User: My starting design is a 90-residue minibinder: GKRLRAAFLATYEFAADSERGRRRARRLVEEIERDPLRLPAAAPPEPVEVTVRPIRDEDGNITRIDVILVVEGELPEGEAIPMPPLEAEQ

Its target is prefoldin subunit 1: MAAPVDLELKKAFTELQAKVIDTQQKVKLADIQIEQLNRTKKHAHLTDTEIMTLVDETNMYEGVGRMFILQSKEAIHSQLLEKQKIAEEKIKELEQKKSYLERSVKEAEDNIREMLMARRAQ

Predicted complex (target, then binder):
Amino acid sequence: MAAPVDLELKKAFTELQAKVIDTQQKVKLADIQIEQLNRTKKHAHLTDTEIMTLVDETNMYEGVGRMFILQSKEAIHSQLLEKQKIAEEKIKELEQKKSYLERSVKEAEDNIREMLMARRAQ
Amino acid sequence: GKRLRAAFLATYEFAADSERGRRRARRLVEEIERDPLRLPAAAPPEPVEVTVRPIRDEDGNITRIDVILVVEGELPEGEAIPMPPLEAEQ
């Protein structure tokens, strides 16, 4: 048929367009999630810093449901550190996902560019 | 008697994708700032320090509120103190 190479190129380009759009949406969502996690980390750190400035005789009460429950400063500190650690791990995971997605699109673009160059050489 | 010092830590979370959730978050910040001693159902201590920290998304909507209320005075003894619902939670 007169256009088997043209059909292959057209199919590859259509698949790339769909991949680019899908990837852009996933990267944008990941960026939103990373920003939210960074704000959560920052505010958890601020709360921890404020708690650490309280005098040692201060009774600490953490709101759980409809009750304020007596907690040690150490327990609250550990909870805040754990929240920061979890957020940091999730950020790292999202950044890795973004890097993979961006690299995958770049490879697909390069493949199409190579196909175009091969056609020009003929 | 001896004055006791206590810090009350409360966290409120909101879904920013609903108008009702966004309104409740704004009203809760205002209610706490207006009368922070309503947070615990405790004997009338005096506030020493009140921190109300709204956490916002990219659109400026409040998704979380962190509160630290430090009080001094006569406090109920015990490991648990009631945390009555605020008007904005109802």

How does it sit?

Reply: The structures and binding effects here are a prediction model's estimates, not measurements. The binder's first strand pairs with target Asn59, Tyr61 and Gly63, while binder Glu79, Ile81 and Met83 make backbone hydrogen bonds with target Leu70, Phe68 and Arg66. Binder Phe8, Leu39 and Met83 gather around target Phe68. The second and third strands face a target helix, where binder Arg53 and Ile55 rest against target His43.

User: Call the best design so far the incumbent. How does a binder mutant with Arg53 to Phe, Glu58 to Ala, Asp66 to Leu and Glu79 to Tyr compare?

Reply: It probably underperforms the incumbent by far. Phe53 cannot keep arginine's salt bridge to target Glu50 or its hydrogen bond to target Thr47. That may contribute, but the mutant has no reliable placement, so its contacts are unknown.

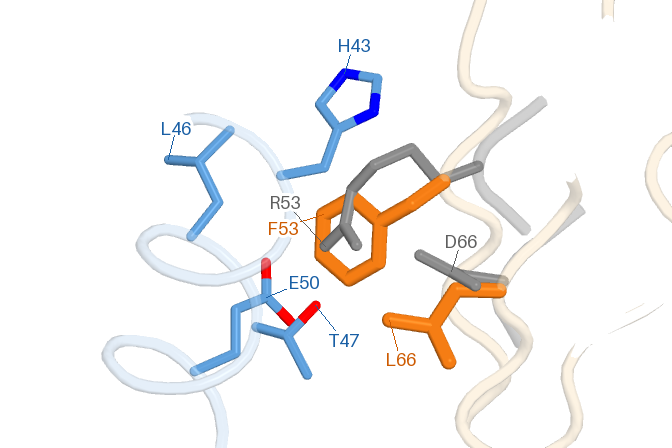
Arg53 to Phe and Asp66 to Leu near target His43, Thr47 and Glu50, with old side chains gray, new ones orange and target residues blue. Throughout, dashed lines are the polar contacts of just the one model drawn; the text goes by what most predictions agree on, which may be fewer bonds.

User: Would you expect Ile68 to Thr with Glu79 to Trp to destabilise the complex?

Reply: Yes, it is likely much destabilised. In the incumbent, binder Ile68 leans on target Glu50, and binder Glu79 on target Leu70. Threonine offers less nonpolar surface and tryptophan needs more room, but without a trustworthy structure these remain possible causes only.

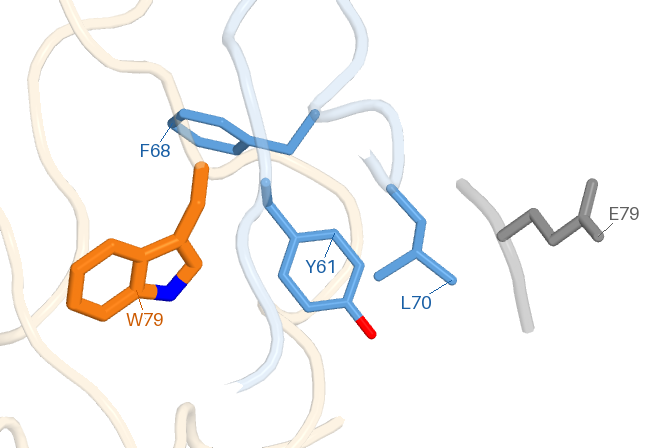
Glu79 to Trp, laid onto the incumbent's pose, near target Tyr61, Phe68 and Leu70.

User: Do Ala7 to Ser, Asp57 to Ser, Glu58 to Phe and Pro82 to Glu bring stronger binding?

Reply: No, predicted binding weakens sharply, and no dependable arrangement emerges. Binder Ala7 sits in the paired strand against target Met60, whereas the other three only graze the target. A hydroxyl may suit that greasy neighbour poorly, though this swap is not isolated.

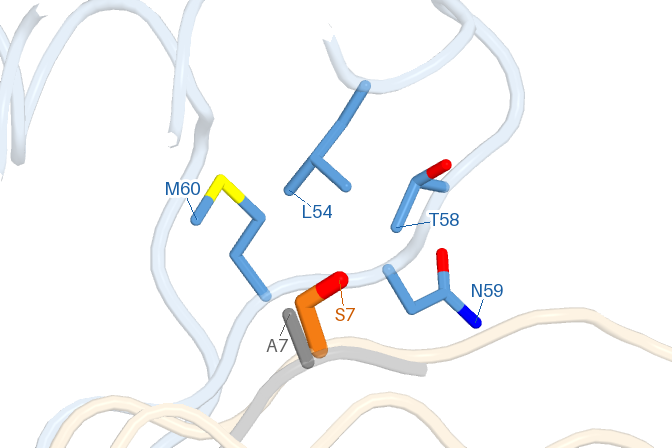
Ala7 to Ser beside target Leu54, Asn59 and Met60.

User: Should Arg5 to His and Leu9 to Trp go into affinity maturation?

Reply: No, they seem to undermine predicted binding severely. Binder Arg5 pairs with target Asn59, and binder Leu9 pairs with target Tyr61 and Gly63 while touching target Ile76. Tryptophan might crowd this junction, but where the mutant sits is uncertain.

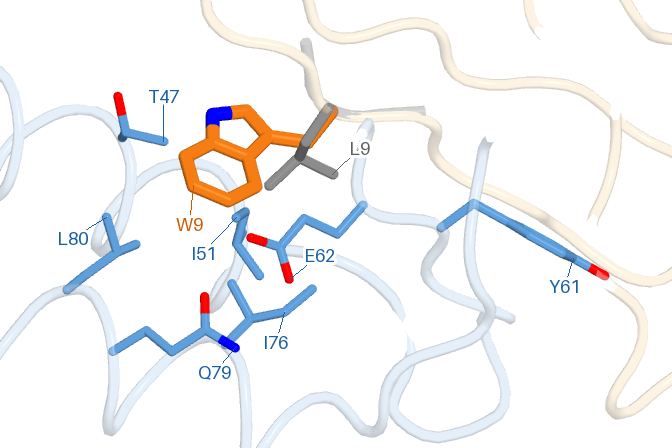
Leu9 to Trp among target Ile51, Tyr61, Glu62 and Ile76.

User: Are Ile81 to Phe and Met83 to Phe harmful or helpful?

Reply: Very harmful, by the prediction. Both rings keep their predecessors' contacts, but binder Leu39 and Pro40 lose hold of target Phe68. The extra bulk may displace that neighbouring loop.

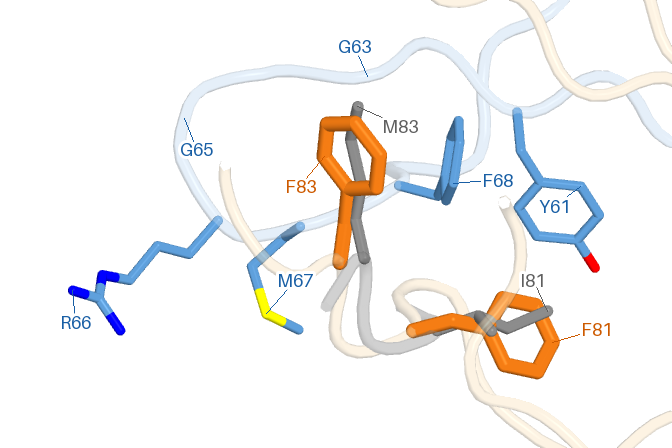
Ile81 to Phe and Met83 to Phe near target Tyr61, Arg66, Met67 and Phe68.

User: Should I prioritize Arg5 to Gln, Arg53 to Tyr, Arg56 to His and Glu89 to Gln?

Reply: No, deprioritize them, as expected binding falls. Tyr53 hydrogen-bonds to target Glu50 but gives up the salt bridge and the packing against target His43 and Leu46. Gln89 loses the salt bridge to target Arg66, Gln5 leaves target Thr58, and His56 keeps its backbone bond. The losses plausibly add up.

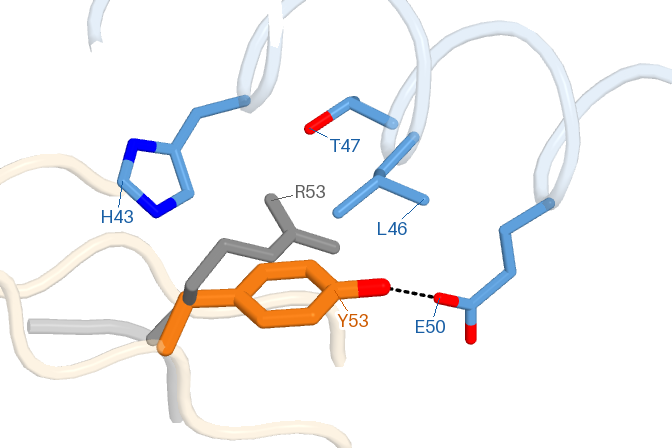
Arg53 to Tyr facing target His43, Leu46, Thr47 and Glu50.

User: Evaluate Leu4 to Arg with Leu39 to Phe.

Reply: This mutant probably outperforms the incumbent, and replaces it. Binder position 4 makes no lasting contact either way. Phe39 still meets target Phe68, now as an aromatic partner. Binder Leu37 and Pro82 gain contacts with target Phe68 and Met67 respectively, while binder Pro40 and Pro85 lose theirs. Better packing around that target ring is a reasonable inference, though Arg4 may contribute.

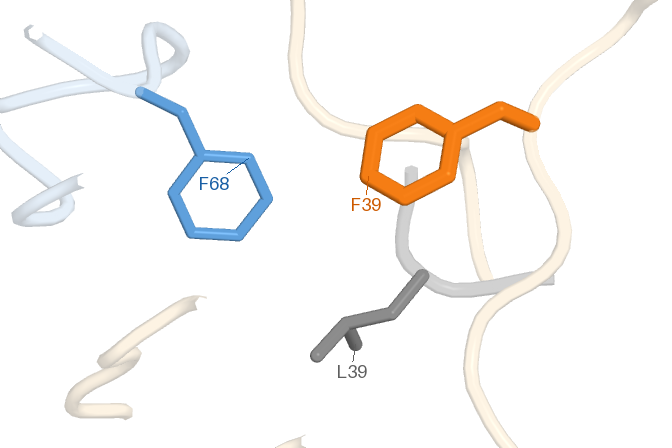
Leu39 to Phe beside target Phe68, with the old binder laid onto the new pose.

User: Would Phe8 to Val and Ile81 to Asn destabilise this complex?

Reply: Yes, likely by a lot, leaving no credible docked structure. Binder Phe8 lies against target Tyr61 and Phe68, and binder Ile81 also covers that tyrosine. A smaller valine and a polar asparagine presumably cover these rings poorly.

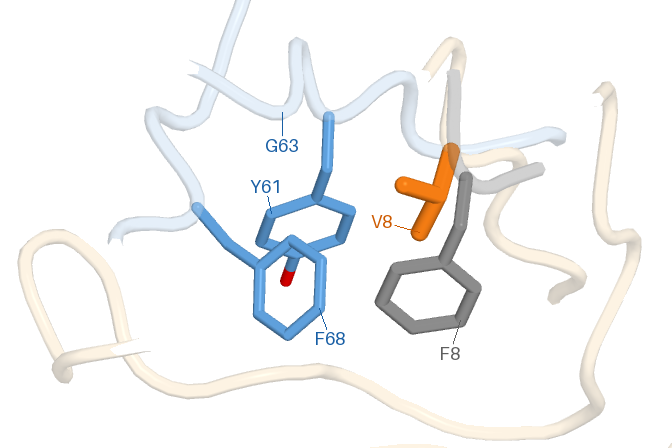
Phe8 to Val near target Tyr61, Gly63 and Phe68.

User: Do Arg5 to Phe and Arg56 to Leu strengthen binding?

Reply: No, modelled binding is far weaker. Phe5 retains the contacts with target Thr58 and Asn59, and Leu56 skims target Arg39 as arginine does. New contacts even appear elsewhere, so the contacts do not explain the drop.

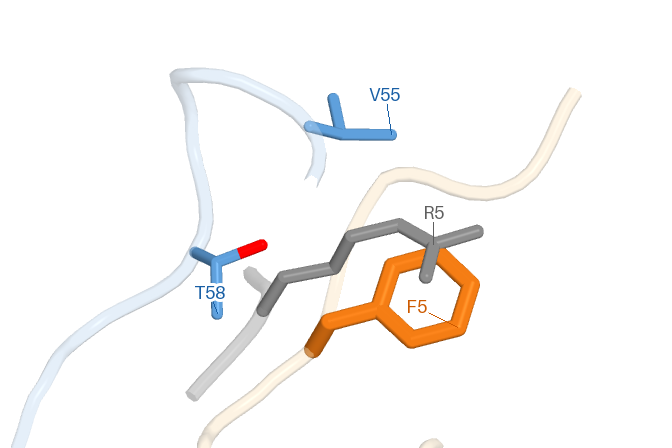
Arg5 to Phe beside target Val55 and Thr58.

User: Do Phe39 to Lys and Glu79 to Met belong in the maturation round?

Reply: No, they appear to cut computed binding drastically. Lysine puts a charge where binder Phe39 meets target Phe68, which could disrupt that nonpolar cluster. Methionine alters the side chain against target Leu70. The mutant cannot be placed with confidence, and either swap could be responsible.

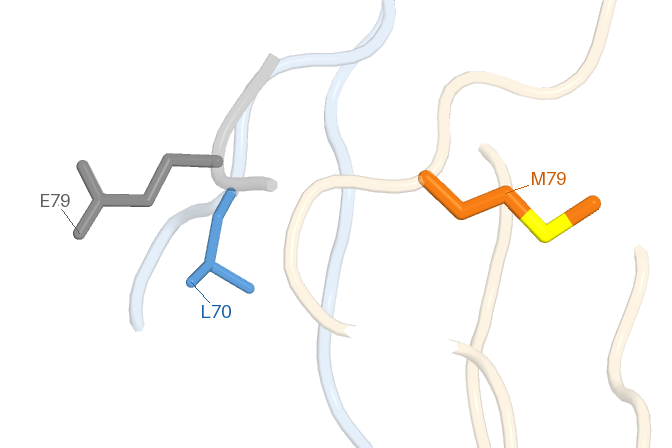
Glu79 to Met, laid onto the incumbent's pose, beside target Leu70.

User: Is combining Asp17 to Arg, Arg53 to Leu, Ile55 to Leu and Glu58 to Ala harmful or helpful?

Reply: It is predicted to help, making this the incumbent. Leu53 gives up the salt bridge to target Glu50, but lies against target Leu46 and Thr47 and makes a backbone hydrogen bond to target His43. Leu55 reaches beyond that histidine to target Arg39 and Thr40. Ala58 loses contact with target Ile32 but removes a negative charge near target Glu35, while Arg17 stays off the interface. Binder Arg64 and Asp66 also settle against target His43. A closer fit and less repulsion may share the credit.

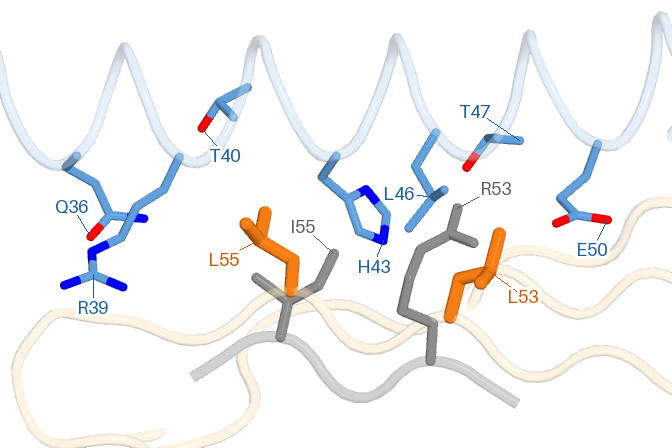
Arg53 to Leu and Ile55 to Leu along target Arg39, Thr40, His43, Leu46 and Thr47.

User: Should I prioritize making Phe39 to Leu with Leu55 to Ile?

Reply: No, predicted binding falls. Both restored residues keep the same partners, but binder Arg5 loses target Val55 and binder Arg64 loses target His43. This suggests that side-chain shape matters at one or both positions.

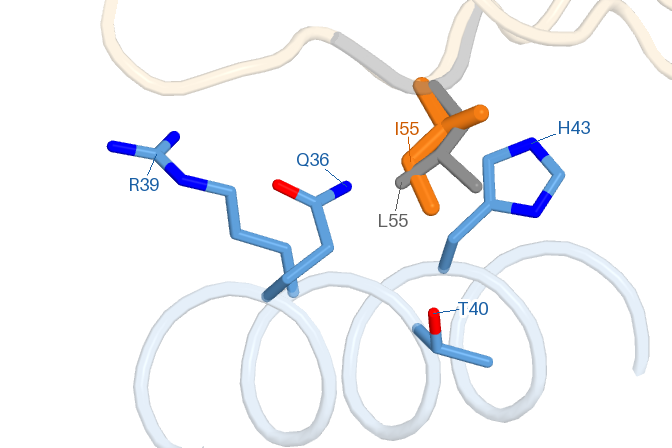
Leu55 to Ile near target Arg39, Thr40 and His43.

User: How do Leu9 to His, Leu53 to Ile, Leu55 to Met and Arg56 to Met compare with the incumbent?

Reply: They probably underperform it. His9 adds a hydrogen bond to target Glu62, Ile53 reaches target Glu50, and both methionines preserve the existing contacts. However, binder Asp66 loses its hydrogen bond to target Thr47, and binder Ile68 leaves target Glu50. The local gains may come at the third strand's expense.

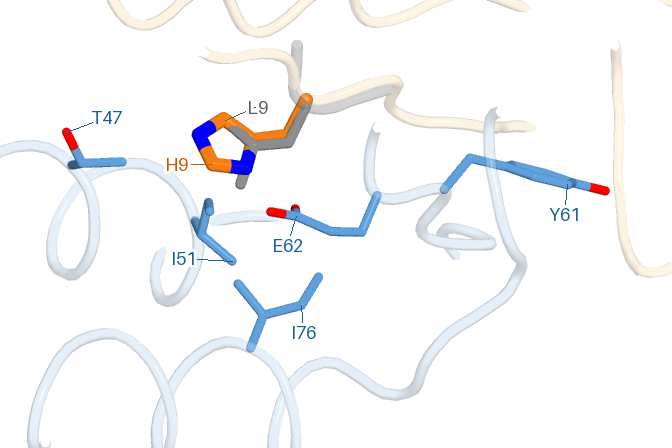
Leu9 to His among target Thr47, Tyr61, Glu62 and Ile76.

User: Would you expect Pro54 to Glu, Arg56 to Asp, Glu79 to Gln and Glu89 to Phe to destabilise the complex?

Reply: Yes, it is likely destabilised. Gln79 no longer pairs with target Leu70, and Phe89 cannot form the salt bridge to target Arg66. These losses may outweigh the new backbone hydrogen bond from Asp56 to target Gln36. Binder position 54 remains peripheral.

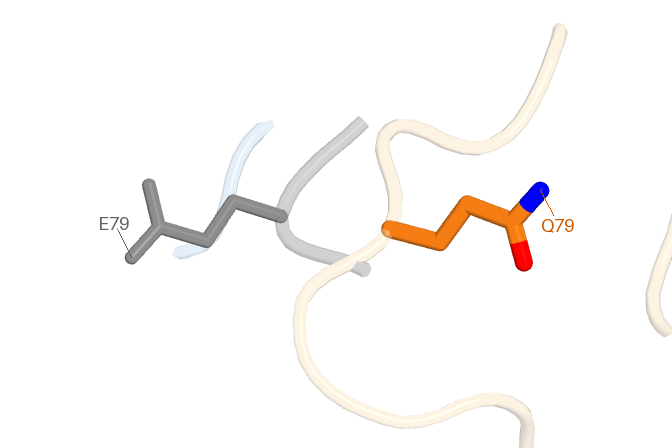
Glu79 to Gln, with the old binder laid onto the new pose and no target residue close enough to draw.

User: Do Asp35 to Ala and Gly78 to Arg give stronger binding?

Reply: No, predicted binding roughly matches the incumbent, which stays. Binder position 35 has no stable contact either way. Arg78 gains a backbone hydrogen bond to target Tyr61 while binder Arg5 slips from target Val55, perhaps an even trade.

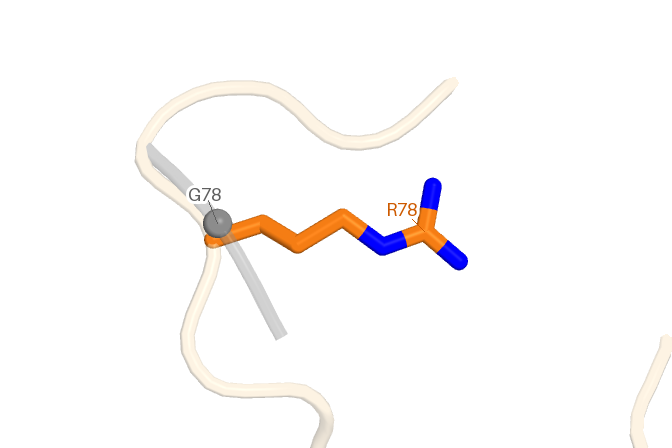
Gly78 to Arg, with no target residue near enough to show.

User: Should Leu53 to Met, Leu55 to Ala, Asp57 to Asn and Pro85 to Ser enter affinity maturation?

Reply: No, they seem to undermine modelled binding greatly. Met53 reaches target Glu50, but the short Ala55 loses target Arg39 and Thr40. The other two swaps affect only glancing contacts. Binder Ile68 also leaves target Ile51, and binder Glu89 loses its salt bridge. Thinner coverage of the helix is one plausible cause.

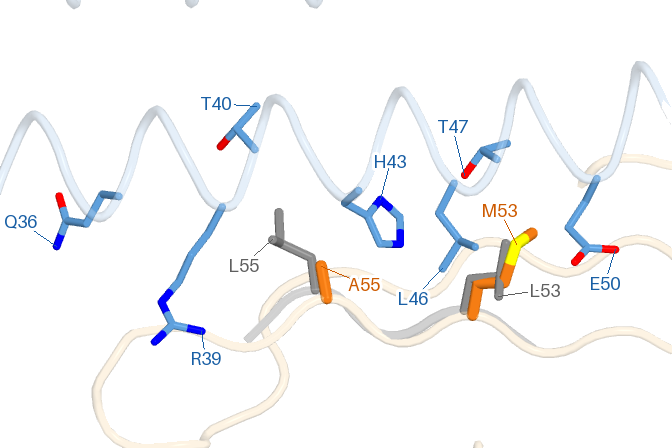
Leu53 to Met and Leu55 to Ala along target Arg39, Thr40, His43 and Glu50.

User: Which design is best overall?

Reply: The incumbent carrying Leu4 to Arg, Asp17 to Arg, Leu39 to Phe, Arg53 to Leu, Ile55 to Leu and Glu58 to Ala. Its interface is confidently modelled, and it is predicted to bind better than the start.

Its sequence is: GKRRRAAFLATYEFAARSERGRRRARRLVEEIERDPLRFPAAAPPEPVEVTVLPLRDADGNITRIDVILVVEGELPEGEAIPMPPLEAEQ

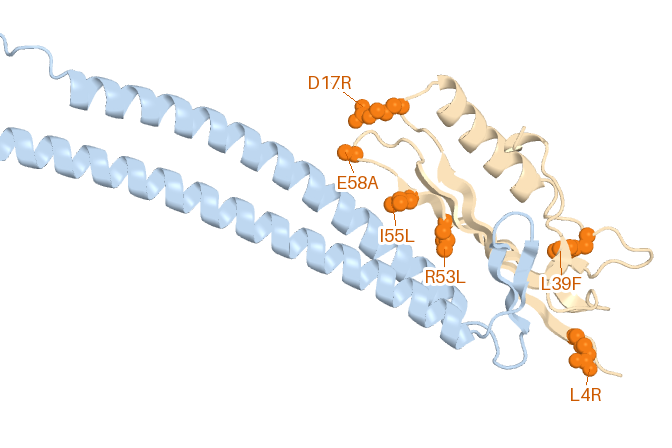
The whole final complex, with the target pale blue, the binder pale orange and side chains that differ from the start as orange spheres.

User: What does this target want from a binder?

Reply: Every mutant combines swaps, so preferences at single positions are inferences. The predictions favor preserving the backbone pairing through binder positions 5, 7, 9, 79, 81 and 83, with arginine at 5, a small alanine at 7 and leucine at 9. Around target Tyr61 and Phe68, they favor a fitted nonpolar cluster of aromatic Phe8 and Phe39 with the slimmer Ile81 and Met83.

Along the target helix, they favor binder leucines at 53 and 55, supported by Ile68 and by Asp66 bonding to target Thr47. They also favor keeping binder Glu79 against target Leu70 and binder Glu89 opposite target Arg66.

They disfavor mutants with aromatic rings at binder positions 5, 9, 53, 79, 81 or 83, polar residues at 7, 39, 68 or 81, or smaller side chains at 8 or 55. An added contact seems to be worth little when neighbouring residues lose theirs.